The target is a viral internal virion protein, or possibly one domain of it: MIWMLAATAALGAIKTGIENKEKAKQIKAQNKVNAAADLQTTANNAQNIGALLVQGGQLRVNAAKQYNEAEREAFQAKGTSLANAAAAQIKGASVDATLNDIDRELSEAETSVTQNFEVGQYNLTQQVAMYTQNAKNSLRGSINPNTGQQSPLVNGLMAAGSAYISNAFRFGSTASSAPTTGT

The starting design was a 65-residue minibinder: SAEELRRRLEELIDQIPQSEEFREGRRAVRAAVAAAGDDTEALERIYRELRAMLRRYNRRTGGIA

Modelled complex:
Amino acid sequence: MIWMLAATAALGAIKTGIENKEKAKQIKAQNKVNAAADLQTTANNAQNIGALLVQGGQLRVNAAKQYNEAEREAFQAKGTSLANAAAAQIKGASVDATLNDIDRELSEAETSVTQNFEVGQYNLTQQVAMYTQNAKNSLRGSINPNTGQQSPLVNGLMAAGSAYISNAFRFGSTASSAPTTGT
Amino acid sequence: SAEELRRRLEELIDQIPQSEEFREGRRAVRAAVAAAGDDTEALERIYRELRAMLRRYNRRTGGIA
């Protein structure tokens, strides 16, 4: 998923760069001074979005690890309870109650992991939206009013931010590169 | 039949992740099967719970295995 977001940003920037070359021939020299300052601001926004993508990936890895730990512990607890019940020849409702308590504790633990993940992803999507808006504001400063051309880097950032926000809450699916566009 | 249930249980136990972190769980399930002996009701309970846990695990980990 992080790979796909980076690839989306790169493809967006390449496409915009080609289109702008065709339009920008006559205006290129006029915008060089303003473009340097806008590029630095845009580069800073790109670094911030990149760091947020890494943090989003870490949230997913940590959530997956916490799910695995909870599942492992429930698996062991159930195995032990079944072994003890069989050894003592205990049957019926008391065994089922113990097993159901373990399932309830597992479900509560997994719900807690999901809630923490969603809060963290929501916070990251808000920060991505902020830096995407800053890039959009920089686009206004770097767009030539006469031609309407957009910076390839800003278009790449907007694509990356949009792709991240669209995919932020996808978790636990068999995301075999679940592209934002075509799974 | 207890022999058939044990055979099916061994097939399910082989589906438990083989990583070290699941080692104690695999041991616990094998101990449960051993303690059940020929008690088909206990073996059926173990089978039902193991199958449910494996289905839950596979659904949540989405092919991490």

The site is mostly helical. It runs from the target's Y67, E71 and R72, past the greasy side chains of F75 and L82, to a flat patch made of A83, A86 and A87. K91 sits in a loop, and a further helical stretch supplies V95, D96, L99, D103, L106, S107 and E110. The binder met this surface mainly with its second and third helices. Throughout, residues numbered up to 65 are the binder's, and higher numbers are the target's.

Every structure and binding outcome here was predicted by computer, and none was measured.

## Trial 1: R59G

The swap R59G, in the binder's third helix, was predicted to weaken binding. R59 had no steady contact with the target, yet with glycine there the binder could not be placed reliably. The contacts don't explain this, though glycine's flexibility may have destabilized the helix.

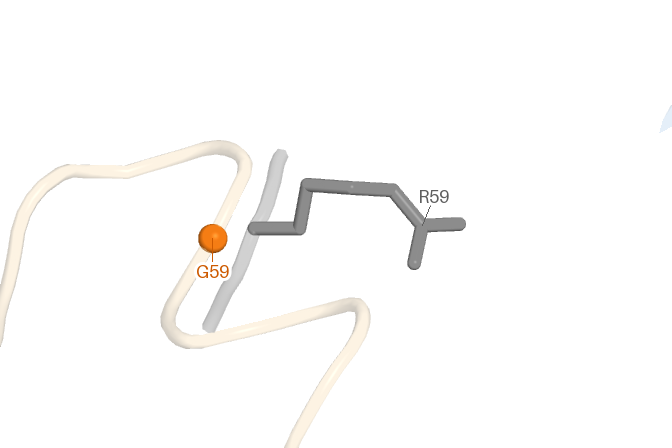
R59G, with no target residue near enough to draw; in these close-ups the old side chain is gray, the new one orange and target residues blue. Only one of the repeated predictions is pictured each time, with dashes for its possible hydrogen bonds; the discussion ignores those that don't recur across predictions.

## Trial 2: A35W

A35W, in the second helix, also weakened predicted binding. The alanine had rested against the target's A86 and A87. Tryptophan offers much more surface to such a flat patch, but this variant had no dependable bound position, leaving the cause unclear.

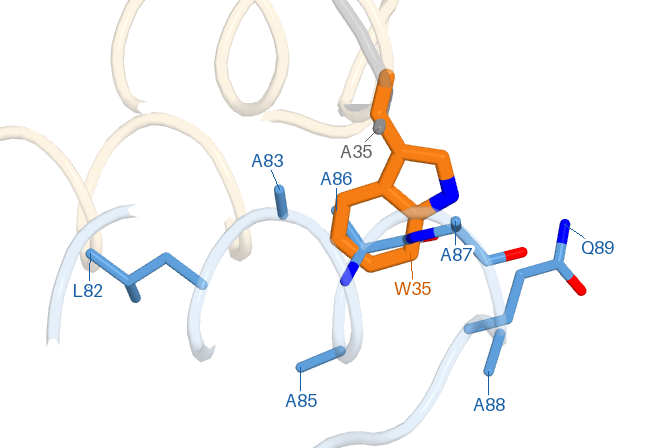
A35W laid onto the earlier design's pose, near target A83, A86 and A87.

## Trial 3: E24K

E24K was predicted to strengthen binding, and the variant became the running best. Both side chains lay against the target's Q76 from the second helix, so the contacts offer no explanation. The reversed charge may suit the surroundings, but no new salt bridge appeared.

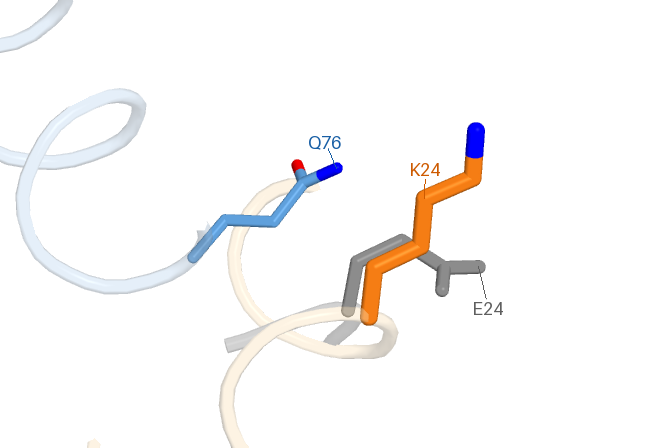
E24K beside the target's Q76.

## Trial 4: L50I

Predicted binding strengthened with L50I, which was carried forward. Leucine and isoleucine both packed against the target's F75 from the third helix. Nearby, binder M53 picked up contact with A74, while E49 lost touch with L82. The two side chains are the same size but branch differently, so the gain may reflect a better fit.

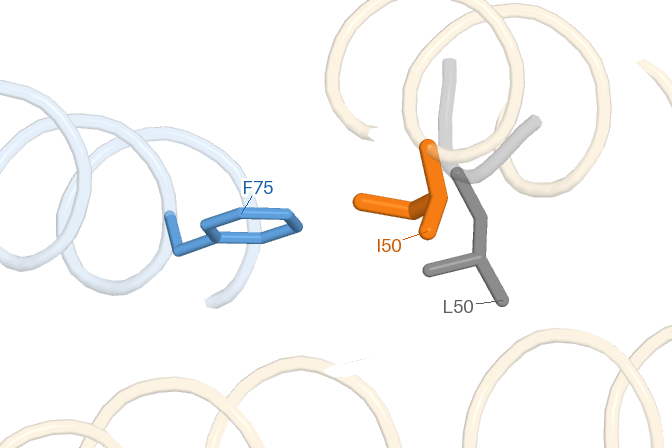
L50I next to the target's F75.

## Trial 5: R45I

R45I was predicted to weaken binding sharply. This third-helix arginine had done two jobs: its long stem lay across the target's L82, V95 and L99, and its charged tip formed a salt bridge with D96. Isoleucine only grazed L82 and L99. Though hydrophobic, it apparently lacked the reach to replace the packing, and it had no charge for D96.

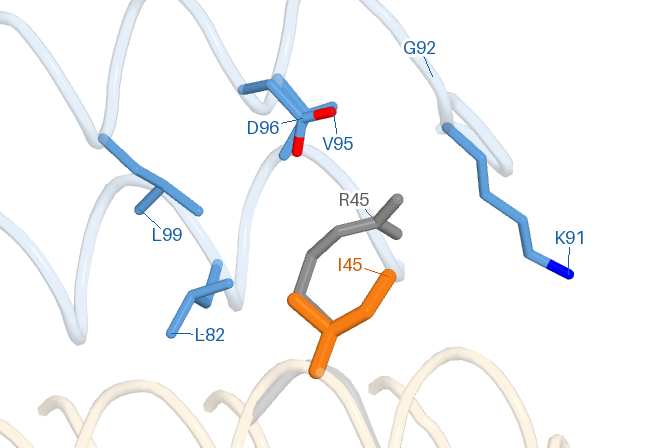
R45I among target L82, V95, D96 and L99.

## Trial 6: I16L, E21D, A32I and I64R

Together, I16L, E21D, A32I and I64R greatly weakened predicted binding, and no reliable complex emerged. Beforehand, I16 in a binder loop had touched the target's F75, E21 had lain against R72, and A32 had nestled against L82 and A83. I64 had no steady partner. Isoleucine could have crowded the close approach at position 32, but no single swap can be blamed.

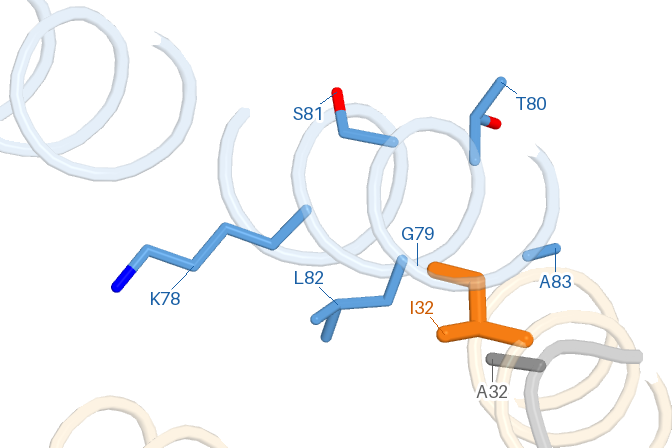
A32I laid onto the earlier design's pose, near target G79, L82 and A83.

## Trial 7: E49H

E49H left predicted binding about the same, so the running best stood. In the third helix, E49 had formed a salt bridge with the target's K78 and touched L99, but it also sat near the like charge of D103. Histidine hydrogen-bonded to K78 and D96 and packed against K78 and L99, while binder R48 gained a salt bridge to D96. These gains, and relief from the repulsion, may simply have offset the lost bridge.

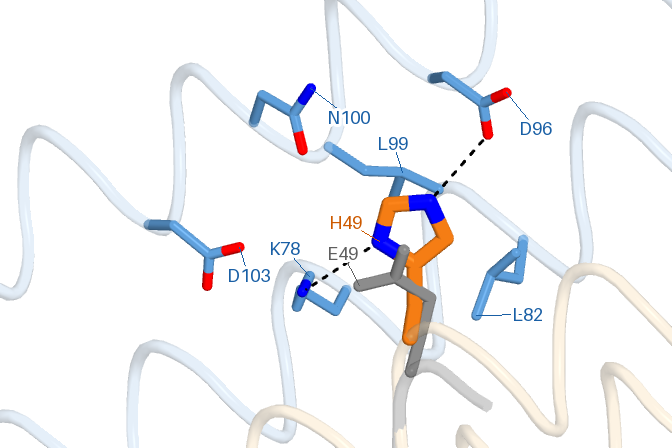
E49H with target K78, D96, L99 and D103.

## Trial 8: D39S

With D39S, binding was predicted to weaken. From the loop between the second and third helices, D39 had made a salt bridge with the target's K91. Uncharged serine found no lasting partner, which suggests that this charge pair mattered even at the edge of the site.

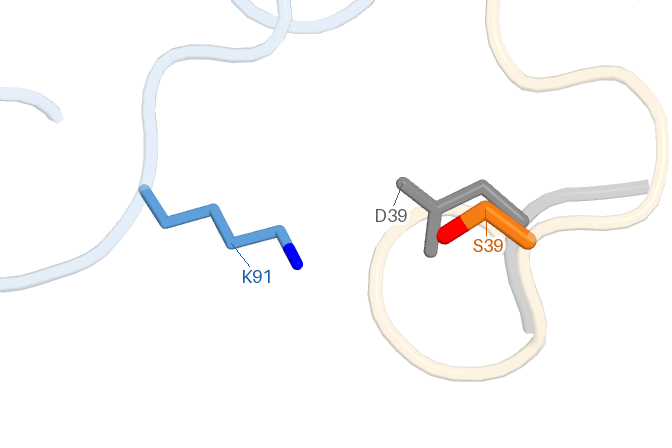
D39S near the target's K91.

## Trial 9: M53L

M53L strengthened predicted binding and joined E24K and L50I in the running best. Leucine packed against the same target residues as methionine had: A74, F75 and K78. It is less flexible and favors helices, so it may have filled this space beside the third helix at a lower cost in lost motion.

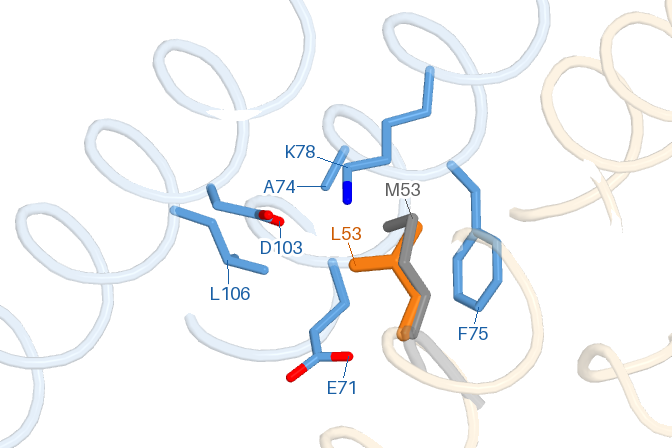
M53L facing target A74, F75 and K78.

## Trial 10: A28Y, A31F, A35E and R45S

The combination of A28Y, A31F, A35E and R45S was predicted to weaken binding severely. The variant had no trustworthy placement on the target. The three binder alanines had faced small residues: A28 met G79, A31 brushed A83, and A35 met A83 and A87. Larger side chains there may have pushed the helices apart. Serine also removed the arginine whose replacement had been so costly in trial 5, though the shares of blame are unknown.

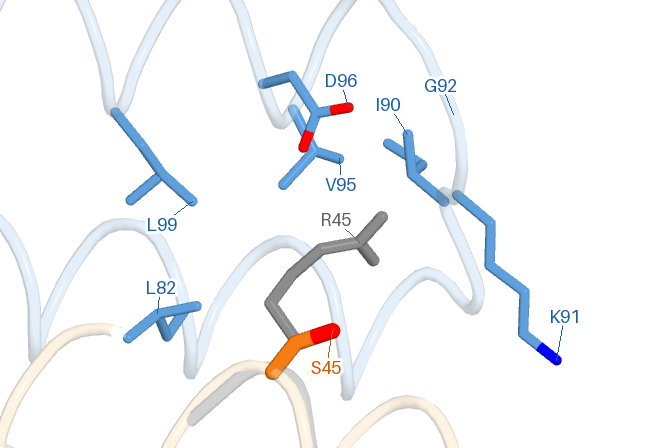
R45S laid onto the earlier design's pose, near target L82, V95, D96 and L99.

## Trial 11: F22I, A31E, A35S and Y57R

Predicted binding weakened when F22I, A31E, A35S and Y57R were made together. In the second helix, F22 had spread across the target's N68, E71, R72 and F75, whereas isoleucine made only glancing contacts. Position 31 still just brushed A83, and S35 kept A83 but lost A87. Binder K24 also slipped off Q76.

There were new contacts too. R57 kept the tyrosine's packing on E71, added a salt bridge to it and hydrogen-bonded to N68. Binder E21, A32 and E49 gained contacts with R72, G79 and L82, respectively. Lost aromatic packing plausibly outweighed all this, although the swaps were not tested separately.

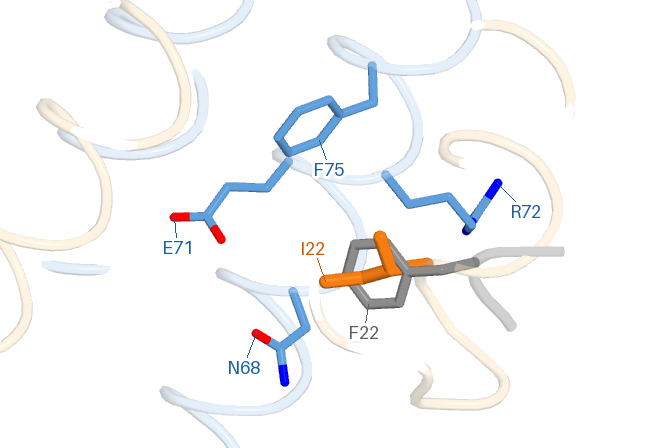
F22I with target N68, E71, R72 and F75.

## Trial 12: G25A, A35W, A42D and E49H

G25A, A35W, A42D and E49H were jointly predicted to strengthen binding, and all four entered the running best. In the second helix, A25 packed against the target's F75 and Q76, which glycine had hardly reached, and W35 covered A86 as well as A83 and A87. In the third, D42 firmed up a faint contact with A86 and formed a salt bridge with K91, as binder E41 lost its own. H49 traded the glutamate's salt bridge for hydrogen bonds to K78 and D96, keeping L99. Elsewhere, binder R48 paired with D96, I50 reached L82, and K24 left Q76.

No one swap can take the credit. On earlier designs, A35W alone had weakened predicted binding and E49H alone had been neutral, so a side chain's value can evidently depend on its company.

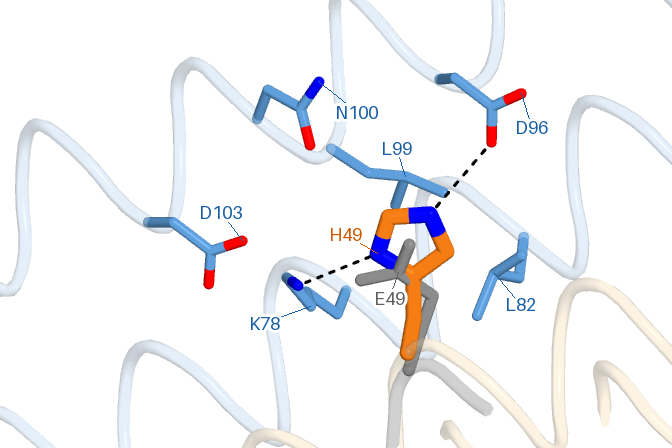
E49H, one of this trial's swaps, with target K78, D96, L99 and D103.

## Trial 13: L53V

L53V made little difference to predicted binding and was not kept. The smaller valine still reached the target's A74, F75 and K78. Binder H49 drew closer to K78, while R56 lost its hydrogen bond to S107 and R60 its packing against E71. Position 53 seemed to tolerate either branched side chain.

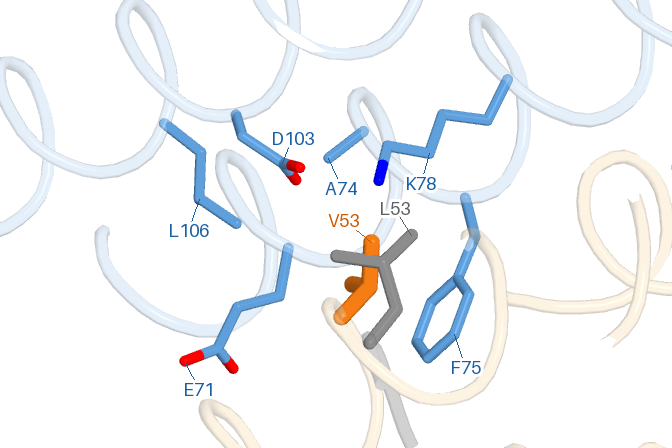
L53V facing target A74, F75 and K78.

## Trial 14: L53F

L53F was predicted to weaken binding drastically. Where leucine had fitted against the target's A74, F75 and K78, phenylalanine left the binder without a convincing position. Since methionine, leucine and valine had all been accommodated, the rigid ring was probably too bulky.

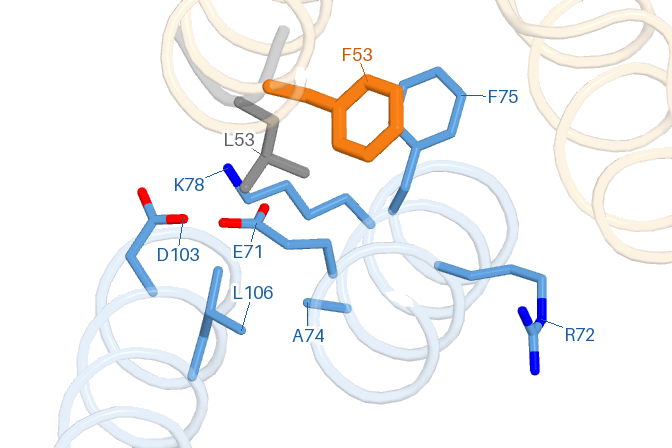
L53F with target E71, A74, F75 and K78.

## Trial 15: A25F

A25F caused a large drop in predicted binding. Alanine had sat against the target's F75 and Q76, and with phenylalanine the complex could not be modelled with confidence. Both glycine and alanine had fitted here, suggesting a gap with room for a methyl group but not a ring.

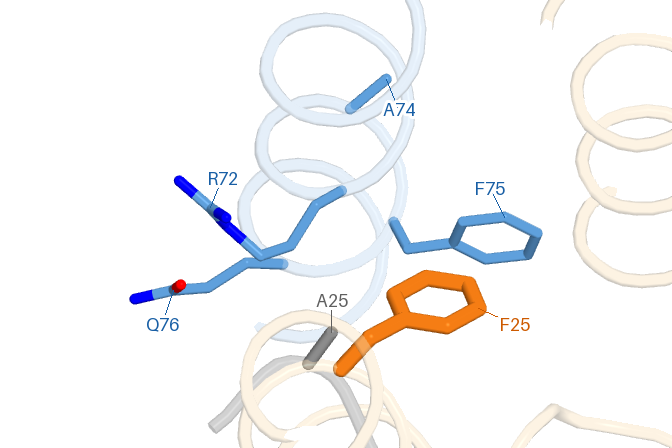
A25F laid onto the earlier design's pose, near target R72, F75 and Q76.

## Trial 16: F22L

Binding was predicted to weaken greatly with F22L. The binder's phenylalanine had packed against the target's R72 and F75, and the leucine variant had no reliable bound arrangement. A flat aromatic face can lie along an arginine and against another ring in ways a branched chain cannot. That reading also fits isoleucine's poor contact in trial 11.

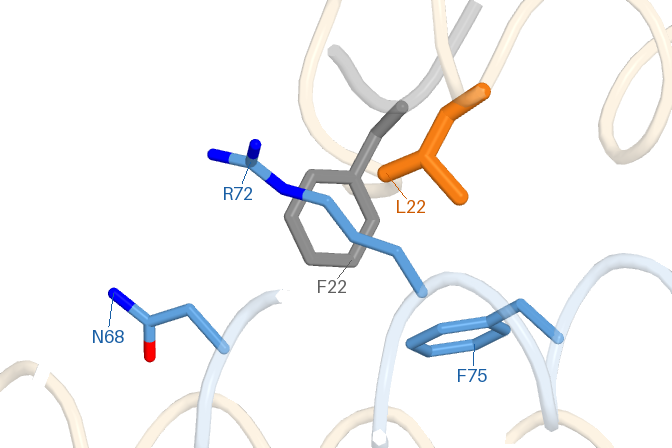
F22L near target N68, R72 and F75.

## Trial 17: H49V

H49V weakened predicted binding by a wide margin, leaving the binder's placement uncertain. Histidine had hydrogen-bonded to the target's K78 and D96 while touching L99. Valine's side chain cannot hydrogen-bond, so it probably left those charged groups without a partner that either histidine or glutamate could partly supply.

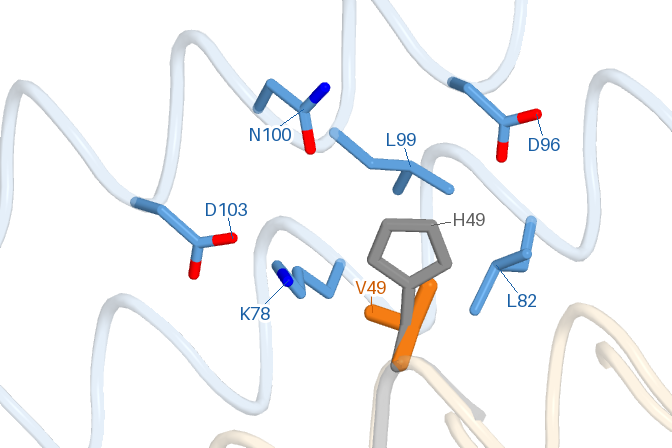
H49V laid onto the earlier design's pose, near target K78, D96 and L99.

## Trial 18: H49W

H49W was likewise predicted to weaken binding steeply, and no dependable complex formed. Tryptophan keeps a ring and a hydrogen-bond donor, but it is much larger than histidine and lacks its acceptor nitrogen. It probably could not fit between the target's K78, D96 and L99 while satisfying the lysine.

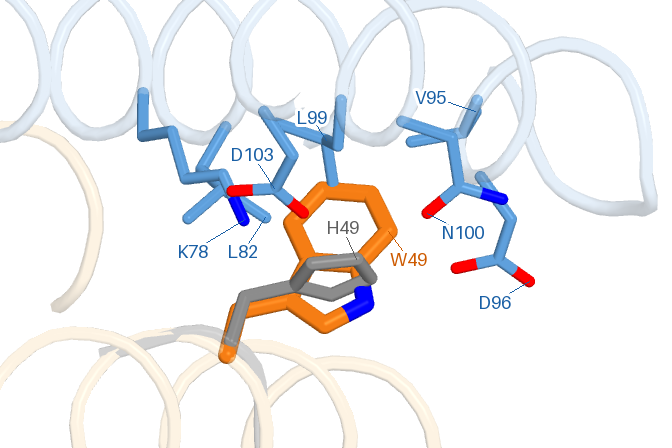
H49W laid onto the earlier design's pose, near target K78, D96, L99 and D103.

## The resulting design

The best design overall came from trial 12 and carried E24K, G25A, A35W, A42D, E49H, L50I and M53L. It was predicted to bind far more strongly than the starting design, with a confidently modelled interface.

Its sequence: SAEELRRRLEELIDQIPQSEEFRKARRAVRAAVAWAGDDTEDLERIYRHIRALLRRYNRRTGGIA

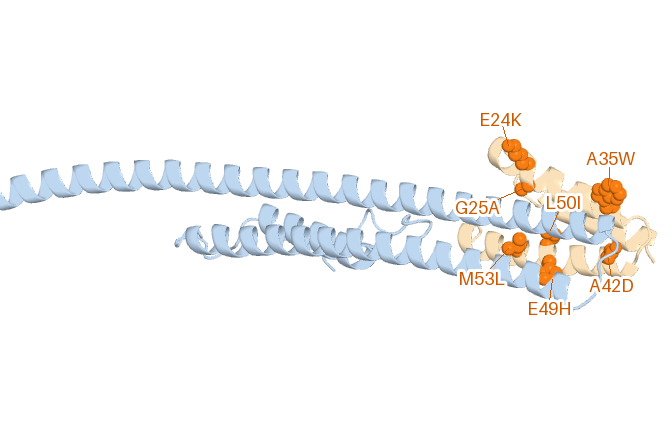
The final complex, with the target pale blue, the binder pale orange and side chains that differ from the start as orange spheres.

## What this target wants

The predictions favor close hydrophobic packing around the target's F75 and L82. That means an aromatic ring at binder position 22, a small residue at 25, isoleucine at 50, and leucine or valine at 53. Binder I16, L54 and Y57 complete the cluster around F75, and A32 and I46 cover L82. Tryptophan at 35 can cover the target's alanine patch, but was favored only alongside other swaps.

Around this core, the predictions favor matched polar groups. Arginine at binder position 45 both packs and pairs with the target's D96, and position 49 suits histidine or glutamate facing K78. Aspartate at 39 pairs with K91, joined by D42 in the best design. Binder R56 and R60 pair with E110 and E71, though neither was varied. Lysine was preferred to glutamate at 24, for reasons the contacts left open.

The predictions argue against phenylalanine at 25 or 53, branched aliphatic residues at 22, valine or tryptophan at 49, giving up R45 or D39, and glycine at 59 in the third helix.